User: A lysine on one of the target's strands meets both chains of this antibody Fv. The target is a T9SS type A sorting domain-containing protein from a Saprospiraceae bacterium.

Target sequence: MPLSVEKNLIINGKLIIYPNPASNEIYIKNYFGPISVFDQLSRNCLKTEGNSVDLSELPNGLYLVKTSVGIGKIILNR

Starting design: VH: QVQLQQSGPELVRPGVSVKISCKGSGYNFKNNFYHWVKQSHAESLEWIGVINARNSNTNYNQKFKDKATMTVDISSSTAYLELARLTSEDSAIYYCARAGQYSLYMDYWGQGTLVTVSS VL: DIVMTQTPKFLLVSAGDKVTITCKASQSVSDLLTWYQQKPGQSPKLLIYYASNRFAGVPDRFTGSGYGTDFTFTISTVQAEDLAVYFCQQLYDETRTFGGGTKVEIK

Predicted complex (target, then binder):
Amino acid sequence: MPLSVEKNLIINGKLIIYPNPASNEIYIKNYFGPISVFDQLSRNCLKTEGNSVDLSELPNGLYLVKTSVGIGKIILNR
Amino acid sequence: QVQLQQSGPELVRPGVSVKISCKGSGYNFKNNFYHWVKQSHAESLEWIGVINARNSNTNYNQKFKDKATMTVDISSSTAYLELARLTSEDSAIYYCARAGQYSLYMDYWGQGTLVTVSS
Amino acid sequence: DIVMTQTPKFLLVSAGDKVTITCKASQSVSDLLTWYQQKPGQSPKLLIYYASNRFAGVPDRFTGSGYGTDFTFTISTVQAEDLAVYFCQQLYDETRTFGGGTKVEIK
């Protein structure tokens, strides 16, 4: 990532998601809106609104978190 | 059984504010999101925003951020939309609509509240 | 904002005809697309969510399909009570946007 402050250098940015690895709930930094979570089979497991997702009903594994402003990969390990 | 009952029609002068209520019944109010939608005419729907009933967090359409204020009162199971400094362009039907905690779609809608701003 | 271009704007059909309405998004919205029906004098009602899922109680003559930018809504055998304006809405962006609506009239 360049150290530039030019806004055109931050397009479809990677989400900052924590904690990762996660056990129950994740938070998306500087975001509030629609959130979709996909499993390794590209199935859409969850859709919600906000800046956090409760993952307590999902099995352990790798997930892709998608929003209109970026994507992030997380590890759910309980 | 899920019902959203909105407050009645408003006839107001330019420059005043109006507060529309949306009372939910038949379900657990606080576990839901509440959307507000403006209908200026038969073919014009505009999304105003969404509020989380549990924590009052909001997401506004930027067009409405200086016009609209969304609030909830969990104890009365009521969502509110306040419209400030009304002009004739604010004359419309305003709807509330519900979305479940883990759903993005608006599954049940109120009957609408007609706001008329007279000269 | 994501622009939803809905066509056609108006349909005059006979009972029993197939009705097809399209929505095109200015950028991908994944499957996050809904269809609403608004009968005269009523509030909108949800028919189809996430592009293709029929909401509870919605007759099977109403179907939806699509992914990304191109979405189709179909009434397989239109009935007199289907006279309404139909709207799509994308749920992908932080700011939700609607299509311009399609008025369906039955002759």
């Amino acid at each position: 990532m360049p150290l530039s402050v030019e806004k055109n250098l931050i397009i479809n940015g990677k989400l900052i998601i924590y904690p990762n690895p996660a056990s129950n709930e994740i938070y998306i930094k500087n975001y509030f809106g629609p959130i979709s979570v996909f499993d390794q089979l590209s199935r859409n497991c969850l859709k919600t609104e906000g800046n956090s997702v409760d993952l307590s009903e999902l099995p352990n594994g790798l997930y892709l978190v998608k929003t209109s402003v970026g994507i992030g990969k997380i590890i759910l390990n309980r | 059984q899920v019902q959203l009952q909105q407050s009645g029609p408003e006839l107001v002068r330019p420059g005043v504010s109006v507060k529309i209520s949306c009372k939910g019944s038949g379900y657990n109010f606080k576990n839901n999101f509440y959307h507000w939608v403006k209908q200026s005419h038969a073919e014009s729907l505009e999304w105003i925003g969404v509020i989380n009933a549990r924590n009052s967090n909001t997401n506004y359409n930027q067009k409405f951020k200086d016009k609209a204020t969304m609030t909830v009162d969990i104890s009365s199971s009521t969502a509110y939309l306040e419209l400030a400094r009304l002009t004739s362009e604010d004359s419309a039907i305003y709807y509330c609509a519900r979305a479940g905690q883990y759903s993005l779609y608006m599954d049940y809608w109120g009957q609408g509240t007609l706001v008329t701003v007279s000269s | 904002d994501i622009v939803m271009t809905q066509t056609p704007k108006f349909l005059l059909v006979s009972a029993g005809d197939k009705v097809t309405i399209t929505c095109k998004a200015s950028q991908s919205v994944s499957d996050l697309l809904t269809w609403y029906q608004q009968k005269p004098g009523q509030s909108p009602k949800l028919l189809i969510y996430y592009a293709s899922n029929r909401f509870a109680g919605v007759p099977d003559r109403f179907t939806g399909s699509g992914y990304g930018t191109d979405f189709t809504f179909t009434i397989s055998t239109v009935q007199a009570e289907d006279l309404a304006v139909y709207f799509c809405q994308q749920l992908y962006d932080e700011t939700r946007t609607f299509g311009g609506g399609t008025k369906v009239e039955i002759k």

How does the Fv sit?

Model: All structures and binding outcomes here are model predictions, with nothing measured. Numbering is sequential along each chain; H: and L: mark the binder's heavy and light chains, and unprefixed residues are the target's.

That lysine, Lys47, lies against L:Leu32, L:Tyr50 and H:Leu104. The last also covers Pro34, Thr48 and Glu49, while L:Arg96 forms a salt bridge with Glu49. CDR-H2 rests on Phe32, and CDR-L3 reaches Tyr31 and Ser68. Each step is compared with the running best, initially this design.

User: Are H:p.Tyr102Met and L:p.Leu32Phe likely to hurt the interaction?

Model: Yes, predicted binding weakens. The Fv docks differently: L:Phe32 lies on Leu64, Ile71 and Lys73 instead of Lys47, and H:Met102 meets Gly61, Ile75 and Asn77, whereas the tyrosine grazed Lys47, Thr48 and Asp54. Either substitution could be responsible.

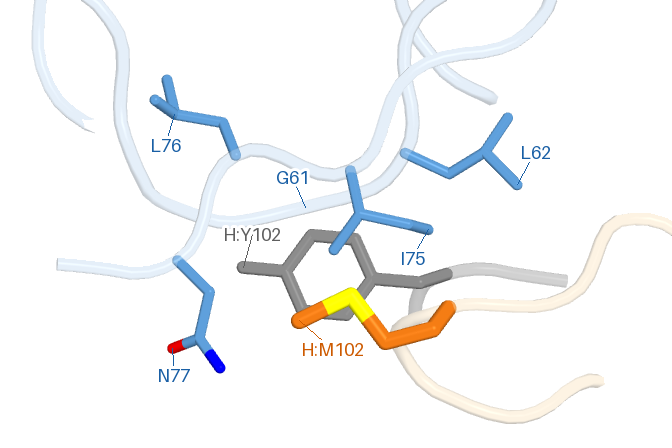
H:p.Tyr102Met near Gly61, Ile75 and Asn77, with the old binder overlaid on the new pose (old side chain gray, new orange, target blue). In every panel, a dashed line is a polar contact in that particular model; the text counts only contacts that most of the models share.

User: Categorise L:p.Asp31Trp, L:p.Tyr50Leu and L:p.Tyr92Lys.

Model: Strongly affinity-reducing, as predicted. No reliable pose emerges. An acid and an aromatic ring both disappear from beside Lys47, plausibly costing it favorable neighbors, and the ring against Ser68 goes too.

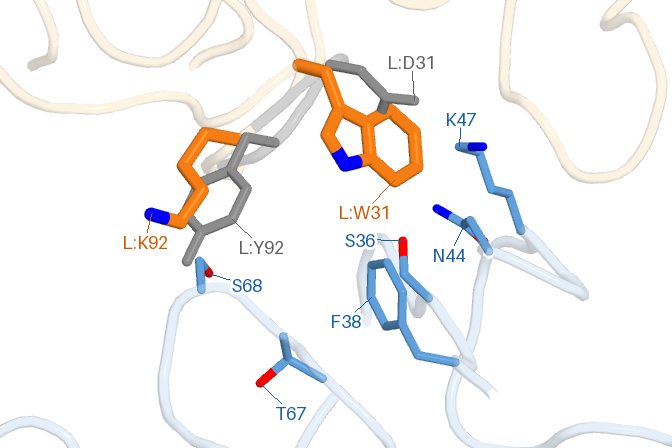
L:p.Asp31Trp and L:p.Tyr92Lys near Lys47 and Ser68, overlaid on the earlier pose.

User: Would H:p.Asn52Arg, H:p.Asn57Gln and L:p.Tyr92Trp help or hurt?

Model: Help, the model predicts, making this the running best. H:Arg52 reaches Phe32, which the asparagine did not steadily touch, and H:Gln57 stays on it. L:Trp92 extends the tyrosine's Ser68 contact to Lys66 and Thr67. H:Phe33 also gains Phe32, though H:Val50 loosens from Glu49. Larger side chains probably cover more surface.

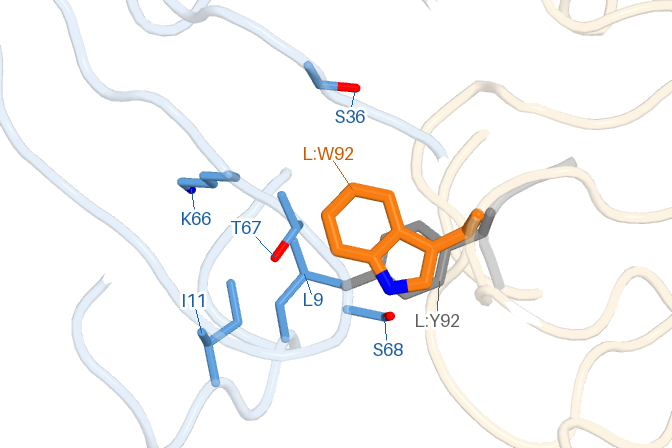
L:p.Tyr92Trp beside Lys66, Thr67 and Ser68.

User: Are H:p.Gln101Arg and L:p.Leu91Thr likely to do harm?

Model: No, predicted binding improves, and both are carried forward. H:Arg101 in CDR-H3 adds a salt bridge to Glu25, which neutral glutamine cannot form, alongside a backbone hydrogen bond to Thr48. That charge pairing is the likelier cause, since L:Thr91 only brushes Pro34, as leucine did.

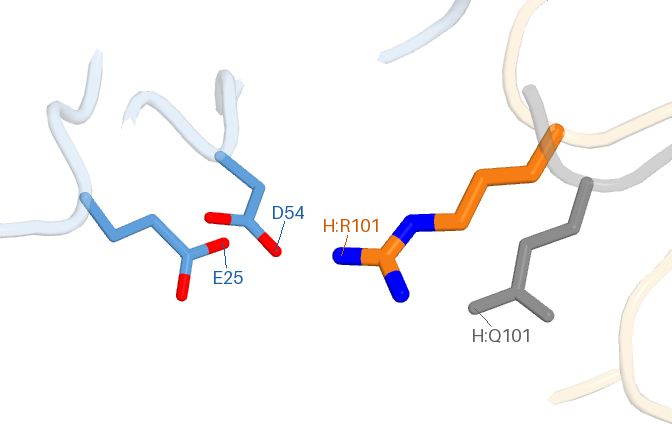
H:p.Gln101Arg with Glu25 and Asp54.

User: How would you class H:p.Thr58Phe with H:p.Leu104Thr?

Model: Affinity-reducing in the model. The shorter H:Thr104 keeps Pro34 but loses Lys47, Thr48 and Glu49, and the H:Arg101 bridge to Glu25 breaks. H:Phe58 offers little in return, skimming Phe32 as threonine did.

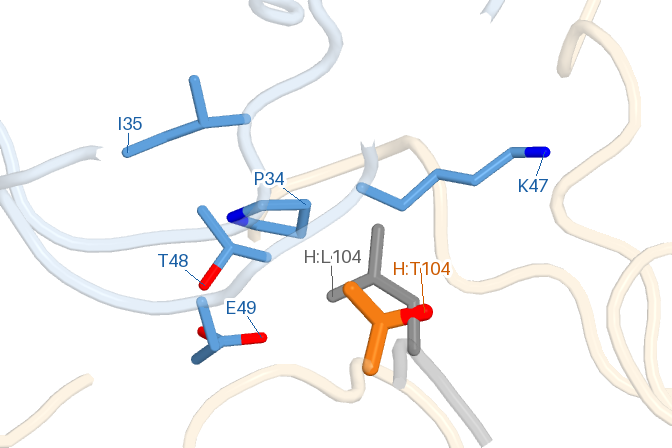
H:p.Leu104Thr amid Pro34, Lys47, Thr48 and Glu49.

User: Do H:p.Arg101His and L:p.Tyr50Gln help or hurt?

Model: They are predicted to hurt badly. The model finds no convincing placement. Histidine, shorter and mostly uncharged, probably cannot sustain the Glu25 bridge, and glutamine removes the ring against Lys47.

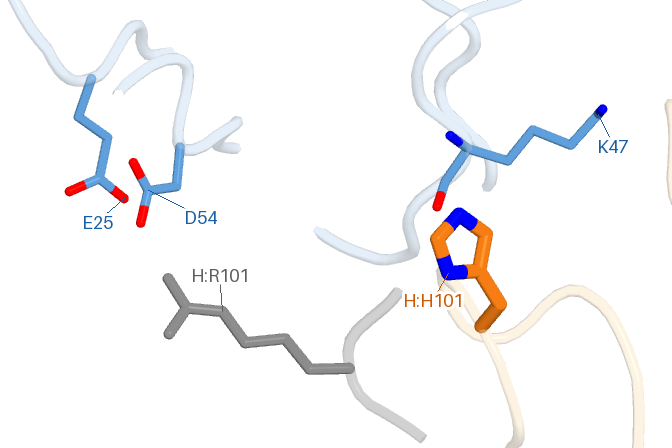
H:p.Arg101His near Glu25 and Asp54, overlaid on the earlier pose.

User: Should I expect H:p.Leu104Phe and L:p.Arg96Val to hurt?

Model: Yes, the predicted loss is large. The Fv shifts, taking H:Phe104 from the Pro34 patch to the surface around Tyr63 and Leu64. L:Val96 has no lasting contact, where arginine held Pro34 and Glu49. Losing that charge pair may help dislodge the binder.

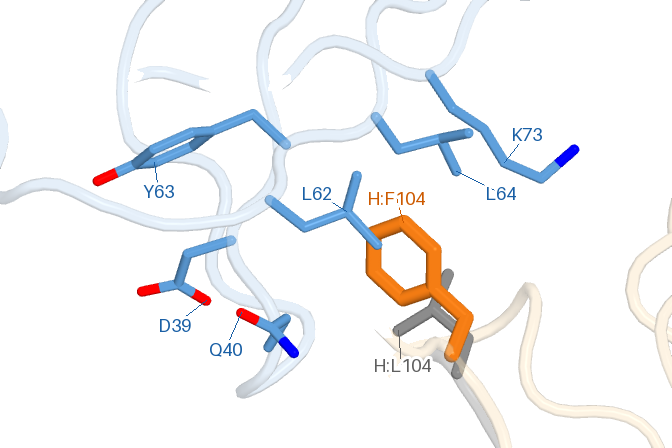
H:p.Leu104Phe near Tyr63, Leu64 and Lys73, with the old binder overlaid on the new pose.

User: Categorise H:p.Phe33Ile and L:p.Leu32Ile.

Model: Predicted to be affinity-reducing. H:Ile33 in CDR-H1 keeps Glu49 but loses Phe32, suggesting that a ring spans the two better. L:Ile32 still lies against Lys47, so its contacts reveal no cost.

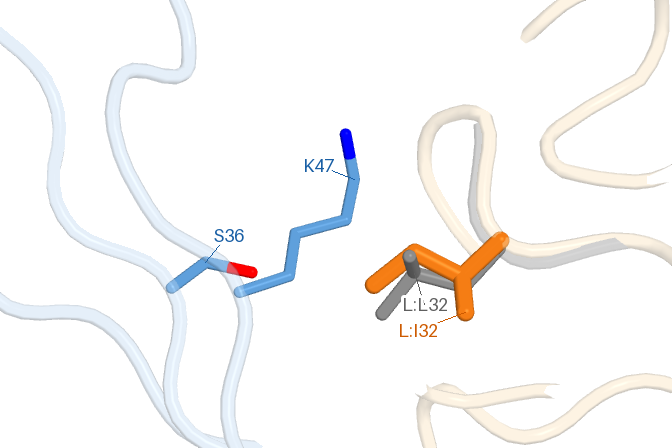
L:p.Leu32Ile with Ser36 and Lys47.

User: Would H:p.Val50Phe and H:p.Tyr102Asn help or hurt?

Model: Hurt, and severely, by prediction. No trustworthy pose remains. H:Val50 only grazes Phe32 and Glu49, but a ring there may crowd its neighbors, while asparagine gives up the tyrosine ring that rests on Thr48.

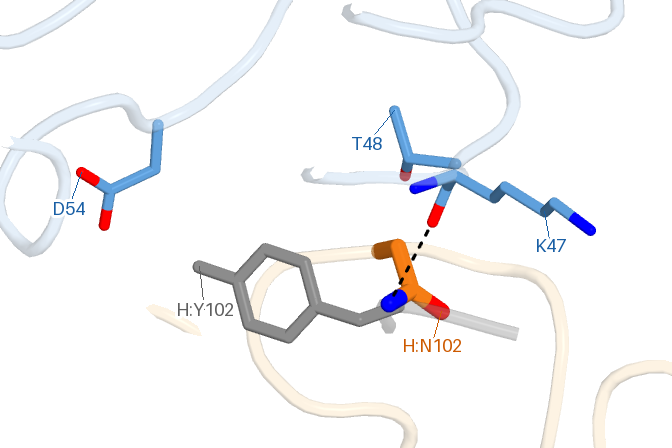
H:p.Tyr102Asn with Lys47, Thr48 and Asp54.

User: Are H:p.Leu104Glu and L:p.Arg96Ser likely to weaken binding?

Model: Yes, greatly, in the model. The Fv relocates, with H:Glu104 lying on Leu64 and pairing with Lys73, and L:Ser96 making no stable contact. An acid beside Glu49, with that residue's arginine partner gone, probably suits the original site poorly.

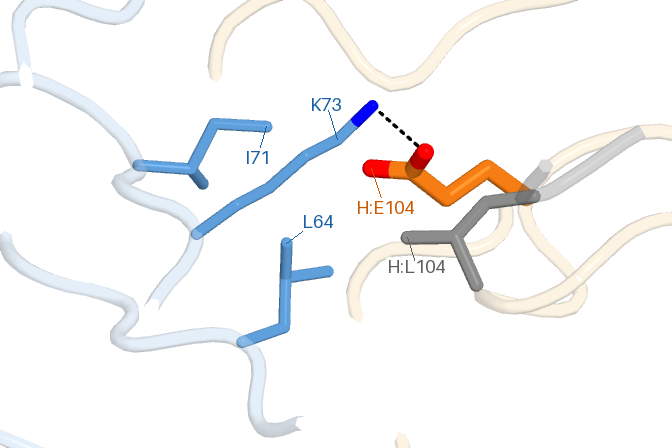
H:p.Leu104Glu near Leu64 and Lys73, with the old binder overlaid on the new pose.

User: Classify H:p.Asn59Pro, H:p.Arg101Ile and L:p.Arg96Leu.

Model: Sharply affinity-reducing, as computed. The complex has no dependable pose. Nonpolar replacements cannot form the bridges to Glu25 and Glu49, and proline may distort the backbone where H:Asn59 meets Phe32.

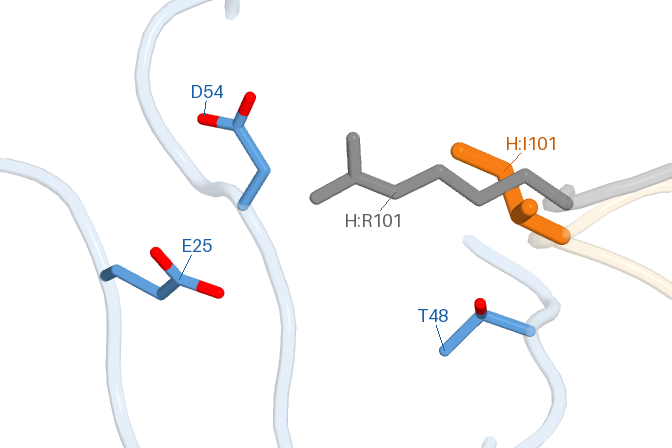
H:p.Arg101Ile near Glu25, Thr48 and Asp54, overlaid on the earlier pose.

User: Do L:p.Tyr50Trp and L:p.Glu94Arg help or hurt?

Model: They are predicted to help, and join the running best. The partners are unchanged, Lys47 for L:Trp50 and Tyr31 for L:Arg94, so contacts alone do not explain the gain. Each pairing now sets a cation near an aromatic ring, and tryptophan offers a broader face, which may favor cation–π attraction.

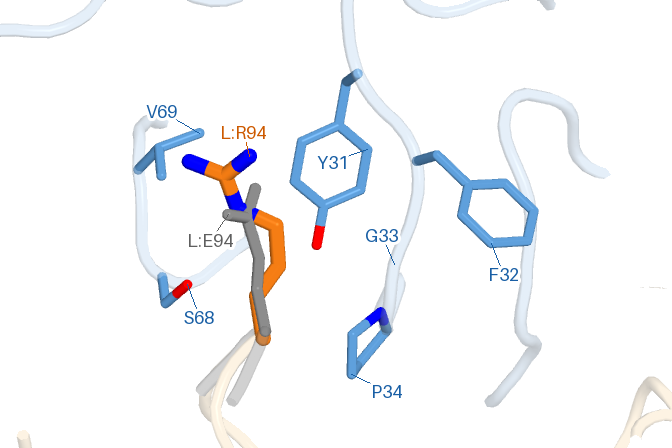
L:p.Glu94Arg near Tyr31, Phe32 and Pro34.

User: Would H:p.Tyr102Arg, H:p.Ser103Asp and L:p.Asp93Asn be likely to hurt?

Model: Yes, modelled binding declines. H:Arg102 trades packing on Thr48 for a salt bridge to Glu57, apparently a poor exchange. H:Asp103 loses serine's faint touch on Lys47 despite its complementary charge. L:Asn93 preserves the hydrogen bond to Ser68.

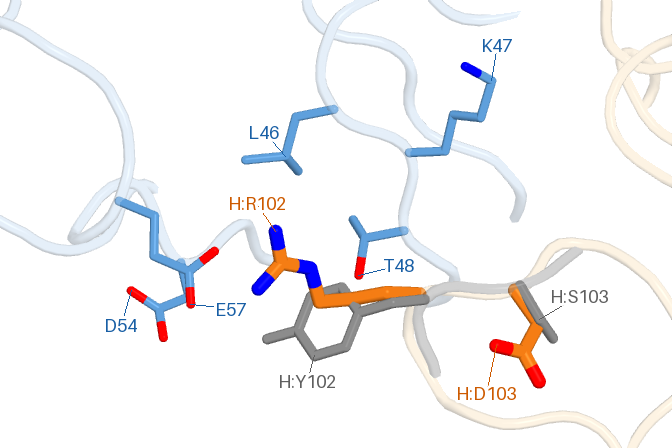
H:p.Tyr102Arg and H:p.Ser103Asp with Lys47, Thr48 and Glu57.

User: Categorise L:p.Thr91Leu, L:p.Trp92Tyr and L:p.Arg94Glu.

Model: Affinity-reducing, the model suggests. These restore the starting CDR-L3. L:Tyr92 loses Lys66, L:Glu94 stays on Tyr31 without the positive charge, and L:Leu91 still skims Pro34. New hydrogen bonds, from L:Tyr92 to the Thr67 backbone and H:Asn59 to the Phe32 backbone, seemingly do not compensate.

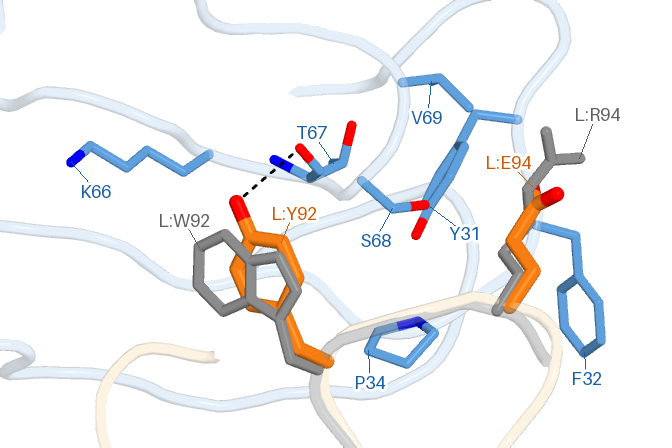
L:p.Trp92Tyr and L:p.Arg94Glu with Tyr31, Lys66, Thr67 and Ser68.

User: Would H:p.Ser103Thr, L:p.Gln27Ala and L:p.Asp93Asn help or hurt?

Model: Neither, really: predicted binding is about the same, and the running best stands. H:Thr103 grazes Lys47 as serine did, and L:Ala27 drops only a marginal contact with Ile10. L:Asn93 again bonds to Ser68, suggesting that this bond needs no charge.

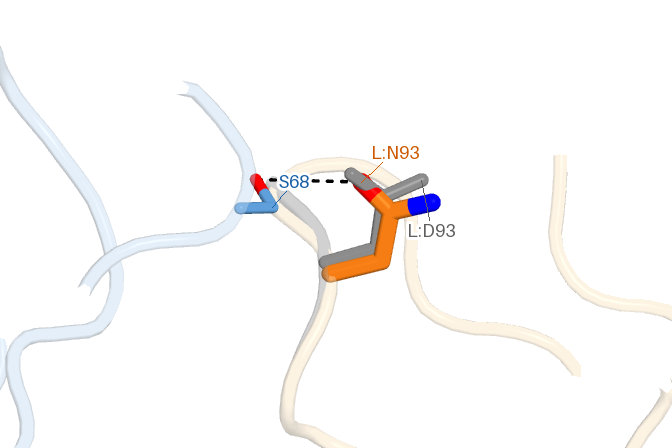
L:p.Asp93Asn beside Ser68.

User: Are H:p.Phe33Tyr and H:p.Leu104Lys likely to hurt?

Model: Yes, the prediction is far worse. H:Tyr33 keeps Phe32 and Glu49, adding a hydrogen bond to the Glu49 backbone. H:Lys104 loses leucine's Glu49 contact but bonds to Ser36 and the Ile35 backbone. The extra bonds leave the drop unexplained; burying a positive charge beside Lys47 is one possibility.

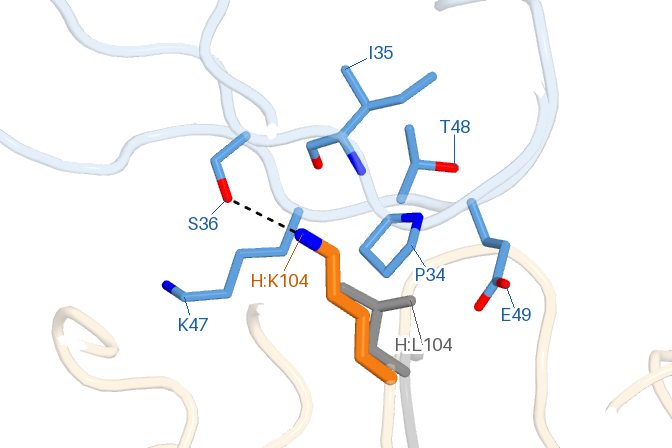
H:p.Leu104Lys among Pro34, Ile35, Ser36 and Lys47.

User: Which design comes out best, and what does this target want?

Model: The best combines H:p.Asn52Arg, H:p.Asn57Gln, H:p.Gln101Arg, L:p.Tyr50Trp, L:p.Leu91Thr, L:p.Trp92 from L:p.Tyr92Trp, and L:p.Glu94Arg. Its predicted binding is far better than the start's, with a confidently modelled interface.

Final design: VH: QVQLQQSGPELVRPGVSVKISCKGSGYNFKNNFYHWVKQSHAESLEWIGVIRARNSQTNYNQKFKDKATMTVDISSSTAYLELARLTSEDSAIYYCARAGRYSLYMDYWGQGTLVTVSS VL: DIVMTQTPKFLLVSAGDKVTITCKASQSVSDLLTWYQQKPGQSPKLLIYWASNRFAGVPDRFTGSGYGTDFTFTISTVQAEDLAVYFCQQTWDRTRTFGGGTKVEIK

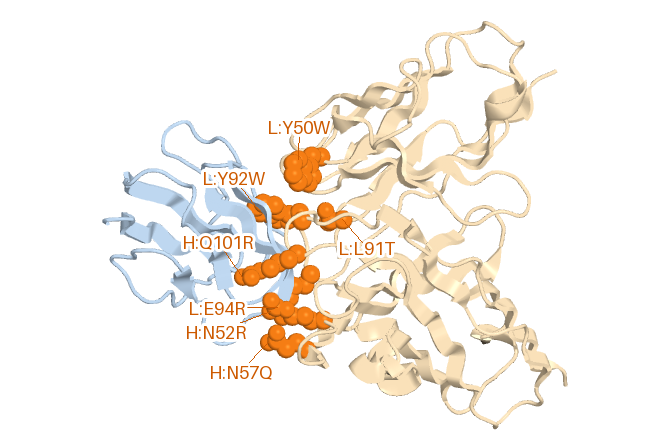
The whole final complex, with the target pale blue, the binder pale orange and changed side chains as orange spheres.

Substitutions always come in groups, so individual roles are inferred. The predictions favor nonpolar H:Leu104 across Pro34 and Lys47 to Glu49, with H:Arg101 pairing with Glu25 and L:Arg96 with Glu49. Around Lys47 they favor aromatic L:Trp50, aliphatic L:Leu32 and acidic L:Asp31, which forms a salt bridge to it in the final model.

Phe32 suits the ring of H:Phe33 and the long H:Arg52, supported by H:Gln57 and H:Asn59. Thr48 suits aromatic H:Tyr102. In CDR-L3, the predictions favor broad L:Trp92 over Lys66 to Ser68, a hydrogen-bonding residue at L:93, and cationic L:Arg94 on Tyr31.

They disfavor shrinking, enlarging or charging H:Leu104, removing either bridging arginine, and giving up the rings at H:33, H:102 or L:50, even where a new polar contact appears in exchange.